# Editing a minibinder against FliS

The target is the flagellar protein FliS from Acidithiobacillus thiooxidans.

Target sequence: MHHTLKQSARDQSLDSIQETDFSLMQLGLEGVVAYLTRIQNALEHRDYVAKRVAVERAEQLVQHLLLHLGAETQKAVILRLDRLYRYLLLKLARCNMFNDMEALYGCEPIIADLRLEWAIVQGERRDEDVRFSRLIDFDDMLTG

Starting binder sequence: MTKAERERKLERQEAMLIILLAQFTDKVATGERTAGSAQEFRDLRAFRRNRAETKRLLAGTRRQLRELRAA

This is the structural model for those sequences.
């Protein structure tokens, strides 16, 4: 029971998200914004080949960010991040299929929400580090 | 996390950083040729900062992969 409880707590924690992950996610979002600018310019000039290339590269980048989250956490903030990345992919697909400028403009508030949620994850990770240190000390007493 | 899971995560991270480095390098090159407005110079500074951070993370990621694979 104790081992199972500790494993469940650790499996649901944010300790799989390292400090370098926050820098990586920030850079990834900046890269997506740069592609959105290219998509907008391509659509404004009706350059549909350039639009498709830029959308496909933006989609690849967003898919990398989504896969990097990992699939097994049930923390509410991670589930919100997953949904936001998937919603961003939907908007990009609409840009690509329908040349939908409104879908493109809708990406910016999703990016803003992603930045906010990553800030929340960073705060929760620090809180969990404190709690995990106390849990490890307790476990060492029981096993030592 | 298992060694295999950690290796896959680092490989995905490396792939993403290679993509980002190419993009920010291109944005820096474009900005250095064409920036003229105050906003464009602020953008260029941000792209340079992002390129530098991407290079640091890529080097660190590759080092971690070498260390993991050597163990």
């Amino acid at each position: 029971m104790h081992h199972t409880l500790k494993q469940s707590a650790r499996d649901q924690s944010l300790d799989s998200i390292q400090e370098t992950d926050f820098s990586l996610m920030q850079l990834g979002l900046e890269g997506v914004v740069a592609y959105l600018t290219r998509i907008q310019n391509a659509l404004e000039h009706r350059d549909y080949v350039a639009k498709r290339v830029a959308v496909e590269r933006a989609e690849q980048l967003v898919q990398h960010l989504l896969l990097h989250l990992g699939a097994e956490t049930q923390k509410a903030v991670i589930l919100r991040l997953d949904r936001l990345y998937r919603y961003l992919l939907l908007k990009l697909a609409r840009c690509n299929m329908f040349n939908d400028m409104e879908a493109l403009y809708g990406c910016e508030p999703i990016i803003a929400d992603l930045r906010l949620e990553w800030a929340i994850v960073q705060g929760e990770r620090r809180d969990e580090d404190v709690r995990f240190s106390r849990l490890i000390d307790f476990d060492d007493m029981l096993t030592g | 996390m298992t060694k295999a899971e950690r290796e896959r995560k680092l490989e995905r991270q490396e792939a993403m950083l290679i993509i980002l480095l190419a993009q920010f390098t291109d944005k820096v090159a474009t900005g250095e040729r064409t920036a003229g407005s105050a906003q464009e110079f602020r953008d260029l500074r941000a792209f340079r900062r992002n390129r530098a951070e991407t290079k640091r993370l890529l080097a660190g990621t590759r080092r971690q992969l070498r260390e993991l694979r050597a163990a």

All structures and binding outcomes here are computed, not measured.

## 1. K9H

Q: How does K9H, in the binder's first helix, compare with the starting baseline?

A: It ranks lower. Lys9 forms a salt bridge with target Asp21 and rests against His68. The variant has no reliable pose, but the shorter, mostly neutral histidine probably cannot replace that charge pair.

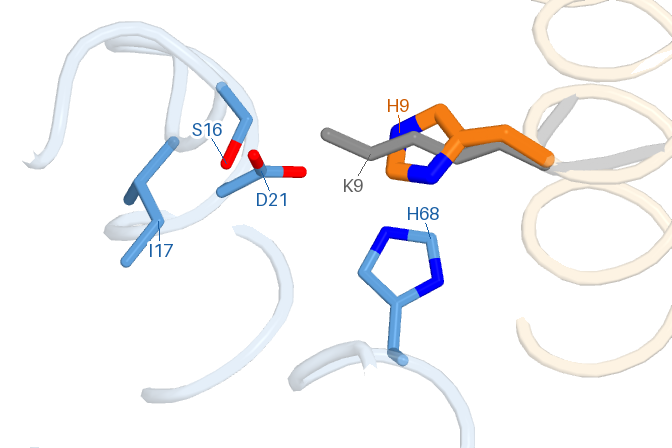
K9H overlaid on the baseline pose near Ile17, Asp21 and His68, with the old side chain gray, the new one orange and target residues blue. Each close-up shows one of several predicted models, with close polar atoms joined by dashes; a bond that most other predictions lack is treated as absent in the text.

## 2. Q23W

Q: What does Q23W do in the same helix?

A: Predicted affinity is far lower. Gln23 hydrogen-bonds to the backbone of target Gly31 and lies against Tyr35. The variant cannot be placed confidently, so crowding by tryptophan is only an inference.

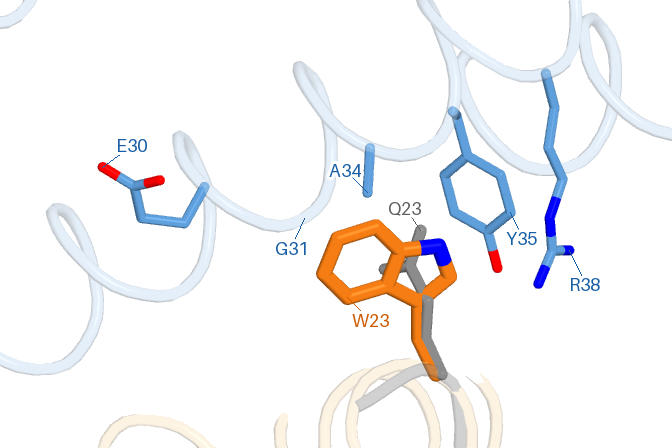
Q23W overlaid on the baseline pose near target Gly31, Ala34 and Tyr35.

## 3. L20Q

Q: How does L20Q fare?

A: The calculation strongly disfavors it. Leu20 sits against target Leu27, Gly28 and Leu61. No dependable pose emerges, but a polar amide likely suits this greasy patch poorly.

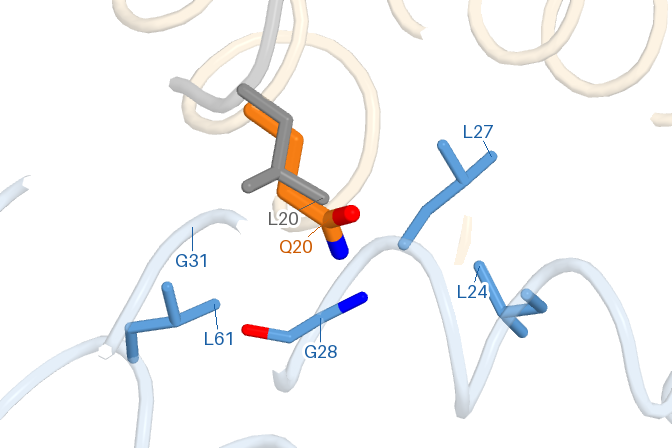
L20Q with target Leu27, Gly28 and Leu61.

## 4. K9M

Q: What happens with K9M?

A: This variant ranks lower, and its pose is uncertain. Methionine is long and flexible like lysine but cannot form a salt bridge with target Asp21, suggesting that the charge matters.

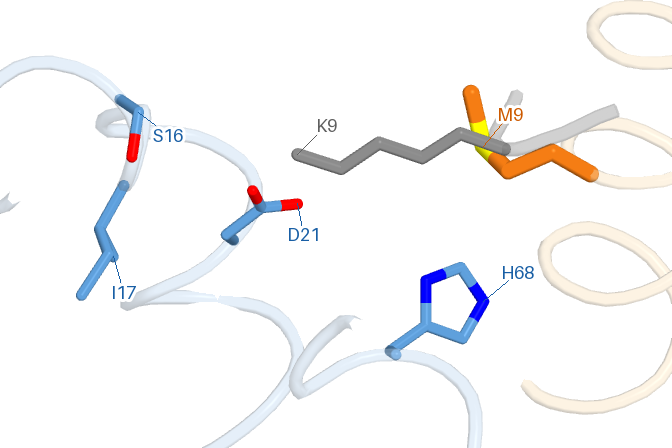
K9M with target Ile17, Asp21 and His68.

## 5. Q13M

Q: Where does Q13M, in the first helix, rank?

A: It is about level, so the baseline stays. Methionine keeps glutamine's contact with target Leu24 and also reaches His68, with no evident benefit.

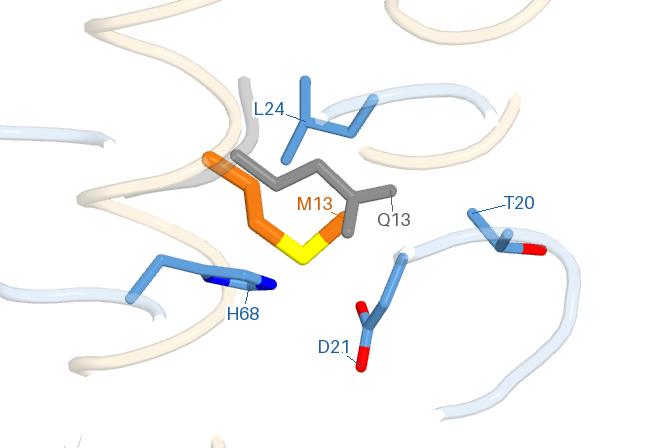
Q13M with target Leu24 and His68.

## 6. E53R

Q: What follows from E53R, in the binder's second helix?

A: The variant ranks higher and becomes the baseline. Both side chains lie against target Leu27, while binder Ile19 gains contact with Tyr35. These contacts explain little, though shedding a negative charge may help.

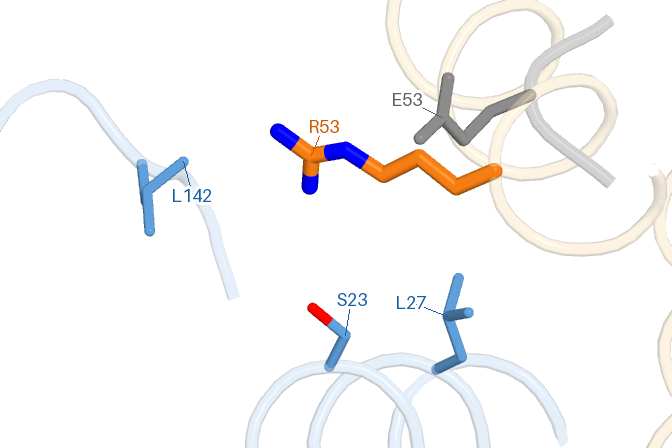
E53R with target Ser23 and Leu27.

## 7. K27F

Q: How does K27F, in the first helix, compare?

A: Predicted affinity is far higher, and the edit is carried forward. Lys27 touches target Ala34 and, in the starting design, sits near the like-charged Arg38. Phenylalanine covers Gly31, Ala34, Tyr35 and Arg38, plausibly replacing repulsion with packing.

The pose also shifts. Binder Leu10 and Gln13 gain contacts with target Ile17, while binder Ile19 leaves Tyr35 and Leu61, so the benefit may not be purely local.

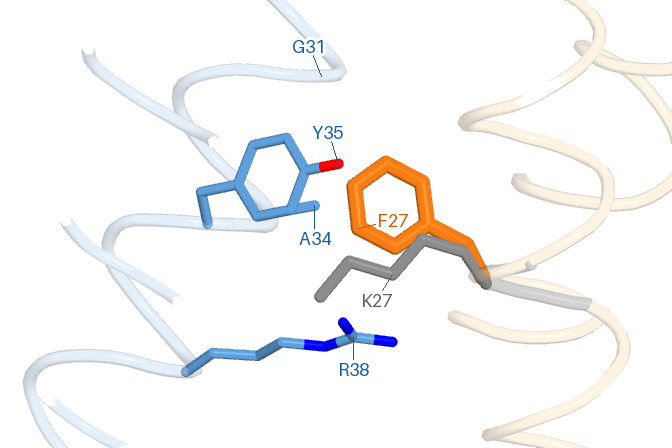
K27F near target Gly31, Ala34, Tyr35 and Arg38, with the old binder overlaid on the new pose.

## 8. K9R

Q: What is the effect of K9R?

A: The ranking hardly moves, and Lys9 stays. In this baseline, lysine only grazes target Ile17, whereas arginine leans on it and pairs with Asp21. Given the histidine and methionine results, either positive side chain seems adequate.

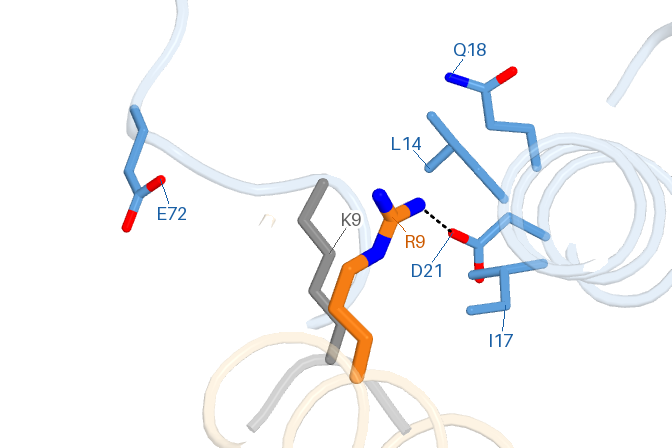
K9R with target Ile17 and Asp21.

## 9. F24M

Q: How does the calculation treat F24M, in the first helix?

A: It shows no clear preference, so Phe24 remains. Either hydrophobic side chain contacts target Leu27. Elsewhere, new backbone hydrogen bonds involving target Tyr35 and Arg38 may offset losses that include binder Asp26's salt bridge to Arg38.

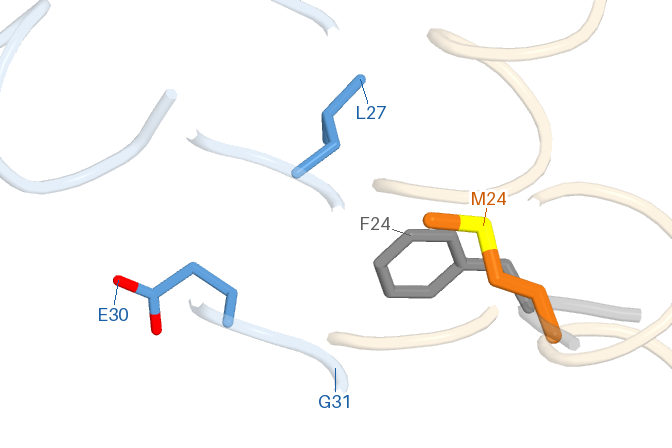
F24M with target Leu27, Glu30 and Gly31.

## 10. R53F

Q: What does R53F do?

A: Predicted affinity is about the same, and Arg53 is kept. Phenylalanine preserves the packing against target Ser23 and Leu27 but drops the hydrogen bond to Ser23. The earlier gain may therefore owe more to removing glutamate than to adding positive charge.

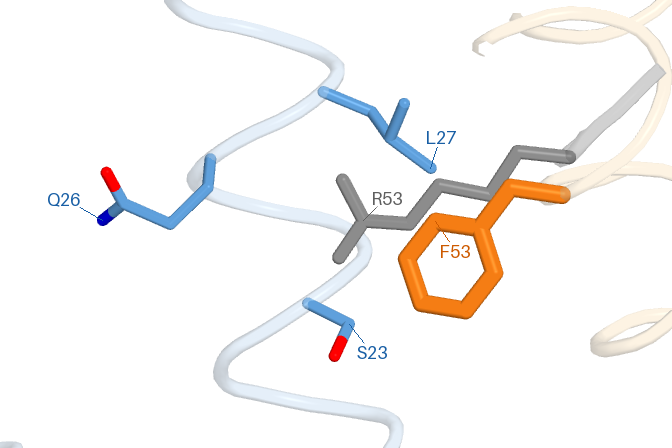
R53F with target Ser23, Gln26 and Leu27.

## 11. F27E

Q: Where does F27E leave the ranking?

A: Roughly where it was, so the baseline keeps Phe27. Glutamate gives up the ring's contacts with target Gly31 and Ala34, but hydrogen-bonds to Tyr35 and forms salt bridges with Arg38 and Arg57. Aromatic packing and complementary charge both appear to work here, and both avoid lysine's likely repulsion.

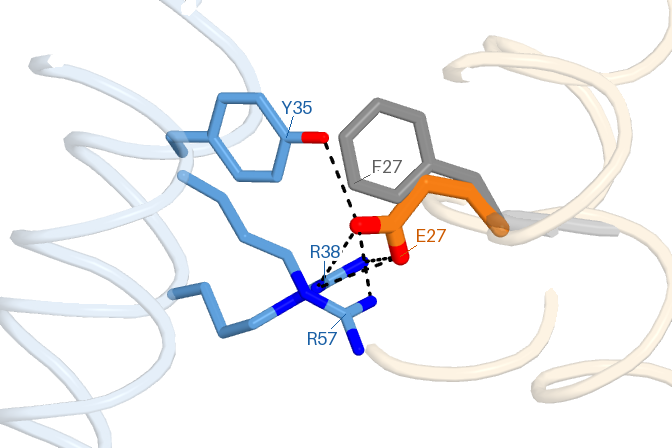
F27E near target Tyr35, Arg38 and Arg57, with the old binder overlaid on the new pose.

## 12. L20Y

Q: How does L20Y perform?

A: It ranks about equally and is not adopted. Tyrosine keeps leucine's contacts with target Leu24 and Leu27, adds Gly28 and Leu61, and hydrogen-bonds to the Leu24 backbone. Binder Asp26 and Thr30, however, lose their links to target Arg38. Unlike glutamine, tyrosine has a large nonpolar surface, which probably explains why it is tolerated.

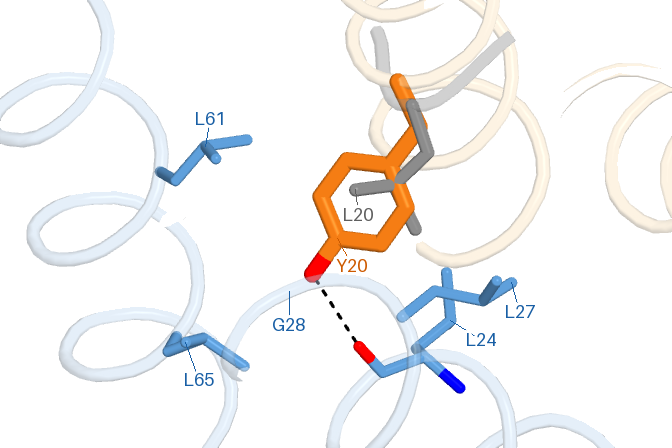
L20Y with target Leu24, Leu27, Gly28 and Leu61.

## 13. D26I

Q: What comes of D26I, in the first helix?

A: It is disfavored by the calculation. Asp26 forms salt bridges with target Arg38 and Arg57, whereas isoleucine makes no lasting contact. Binder Thr30's hydrogen bond to Arg38 also disappears. Leaving both arginines without their acidic partner is the likely cost.

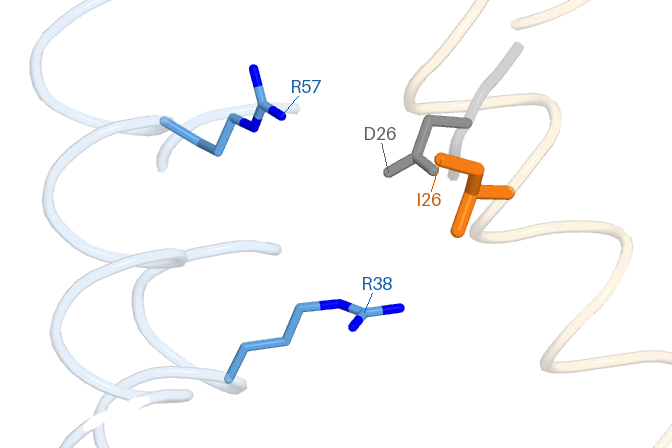
D26I with target Arg38 and Arg57.

## 14. M16F

Q: How does M16F, in the first helix, rank?

A: It ranks higher and becomes the baseline. Met16 contacts target Leu24, His64 and Leu65. Phenylalanine keeps these and adds Leu61 and His68, apparently filling the site between the target's helices more fully. Nearby, binder Lys9 regains its salt bridge with Asp21, and binder Arg12 meets Leu67.

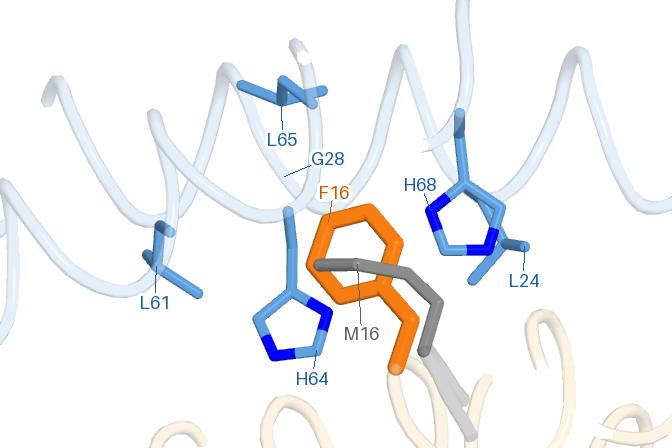
M16F with target Leu24, Leu61, His64, Leu65 and His68.

## 15. Q23W

Q: What does Q23W do on the present baseline?

A: Predicted affinity is again far lower. Tryptophan retains glutamine's packing against target Tyr35 and Leu61 but loses its hydrogen bond to Gln60. Binder Ile19 and Leu20 also lose touch with Gln60 and Leu61, respectively, suggesting that the bulky ring disturbs its neighbors' fit.

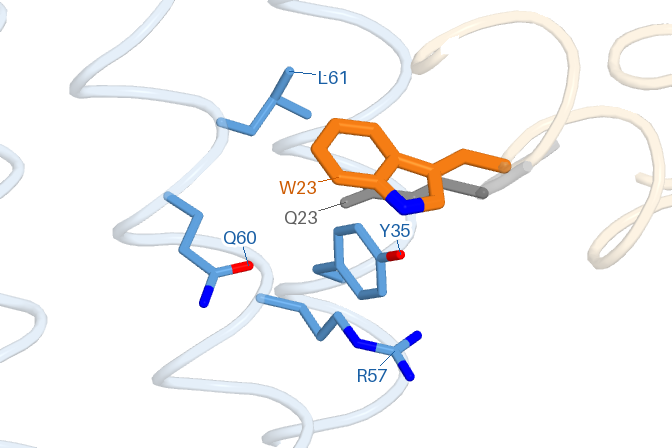
Q23W with target Tyr35, Gln60 and Leu61.

## 16. A15V

Q: What is the outcome of A15V, in the first helix?

A: The calculation is largely indifferent, and Ala15 stays. Both residues merely brush target His64, as expected at an interface edge. Binder Gln13 and Gln64 lose hydrogen bonds without an evident penalty.

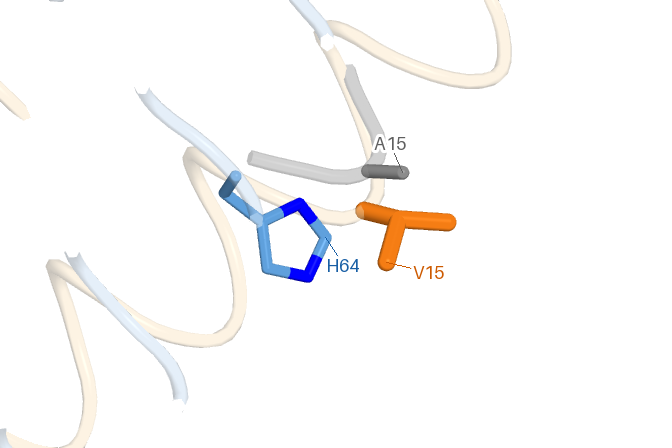
A15V with target His64.

## 17. F16A

Q: How does F16A compare?

A: The variant ranks lower, so Phe16 is retained. Alanine reaches only target Leu24, giving up Leu61, His64, Leu65 and His68. Binder Gln23 also loses its hydrogen bond to Gln60. Together with M16F, this suggests that the site rewards nonpolar bulk.

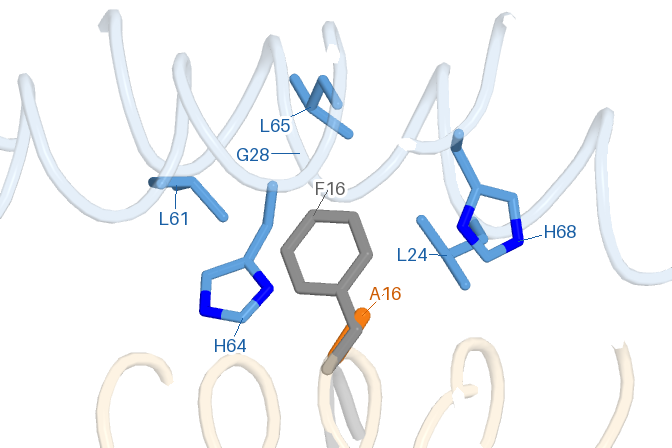
F16A with target Leu24, Leu61, His64, Leu65 and His68.

## The final design and what FliS wants

The best design carries M16F/K27F/E53R. It ranks far higher than the start, and its interface is predicted with confidence.

Final binder sequence: MTKAERERKLERQEAFLIILLAQFTDFVATGERTAGSAQEFRDLRAFRRNRARTKRLLAGTRRQLRELRAA

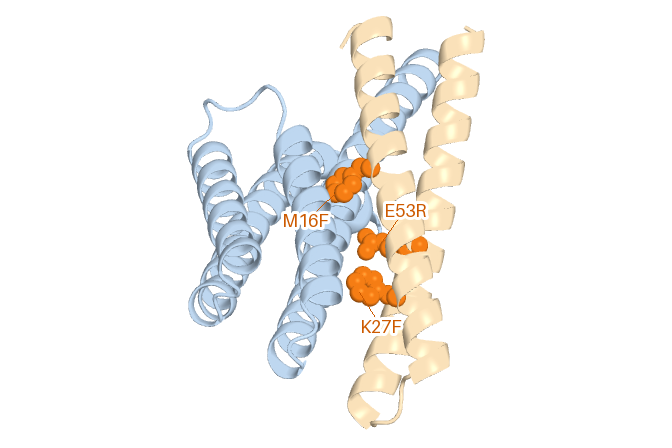
The final complex, with the target pale blue, the binder pale orange and side chains that differ from the start as orange spheres.

The predictions favor a binder whose first helix covers the target's leucine-rich surface, around Leu24, Leu27, Leu61 and Leu65. Binder position 16 does best with phenylalanine among the residues tried. Position 20 accepts leucine or tyrosine, and position 24 phenylalanine or methionine.

Around this core, the calculation favors matching charges: lysine or arginine at binder position 9 near target Asp21, and aspartate at 26 facing target Arg38 and Arg57. Binder position 27 takes phenylalanine or glutamate, while position 23 prefers hydrogen-bonding glutamine to tryptophan. On the second helix, arginine or phenylalanine at 53 suits target Ser23 and Leu27.

The binder residues to avoid, by these predictions, are histidine or methionine at 9, alanine at 16, glutamine at 20, tryptophan at 23, isoleucine at 26, lysine at 27 and glutamate at 53.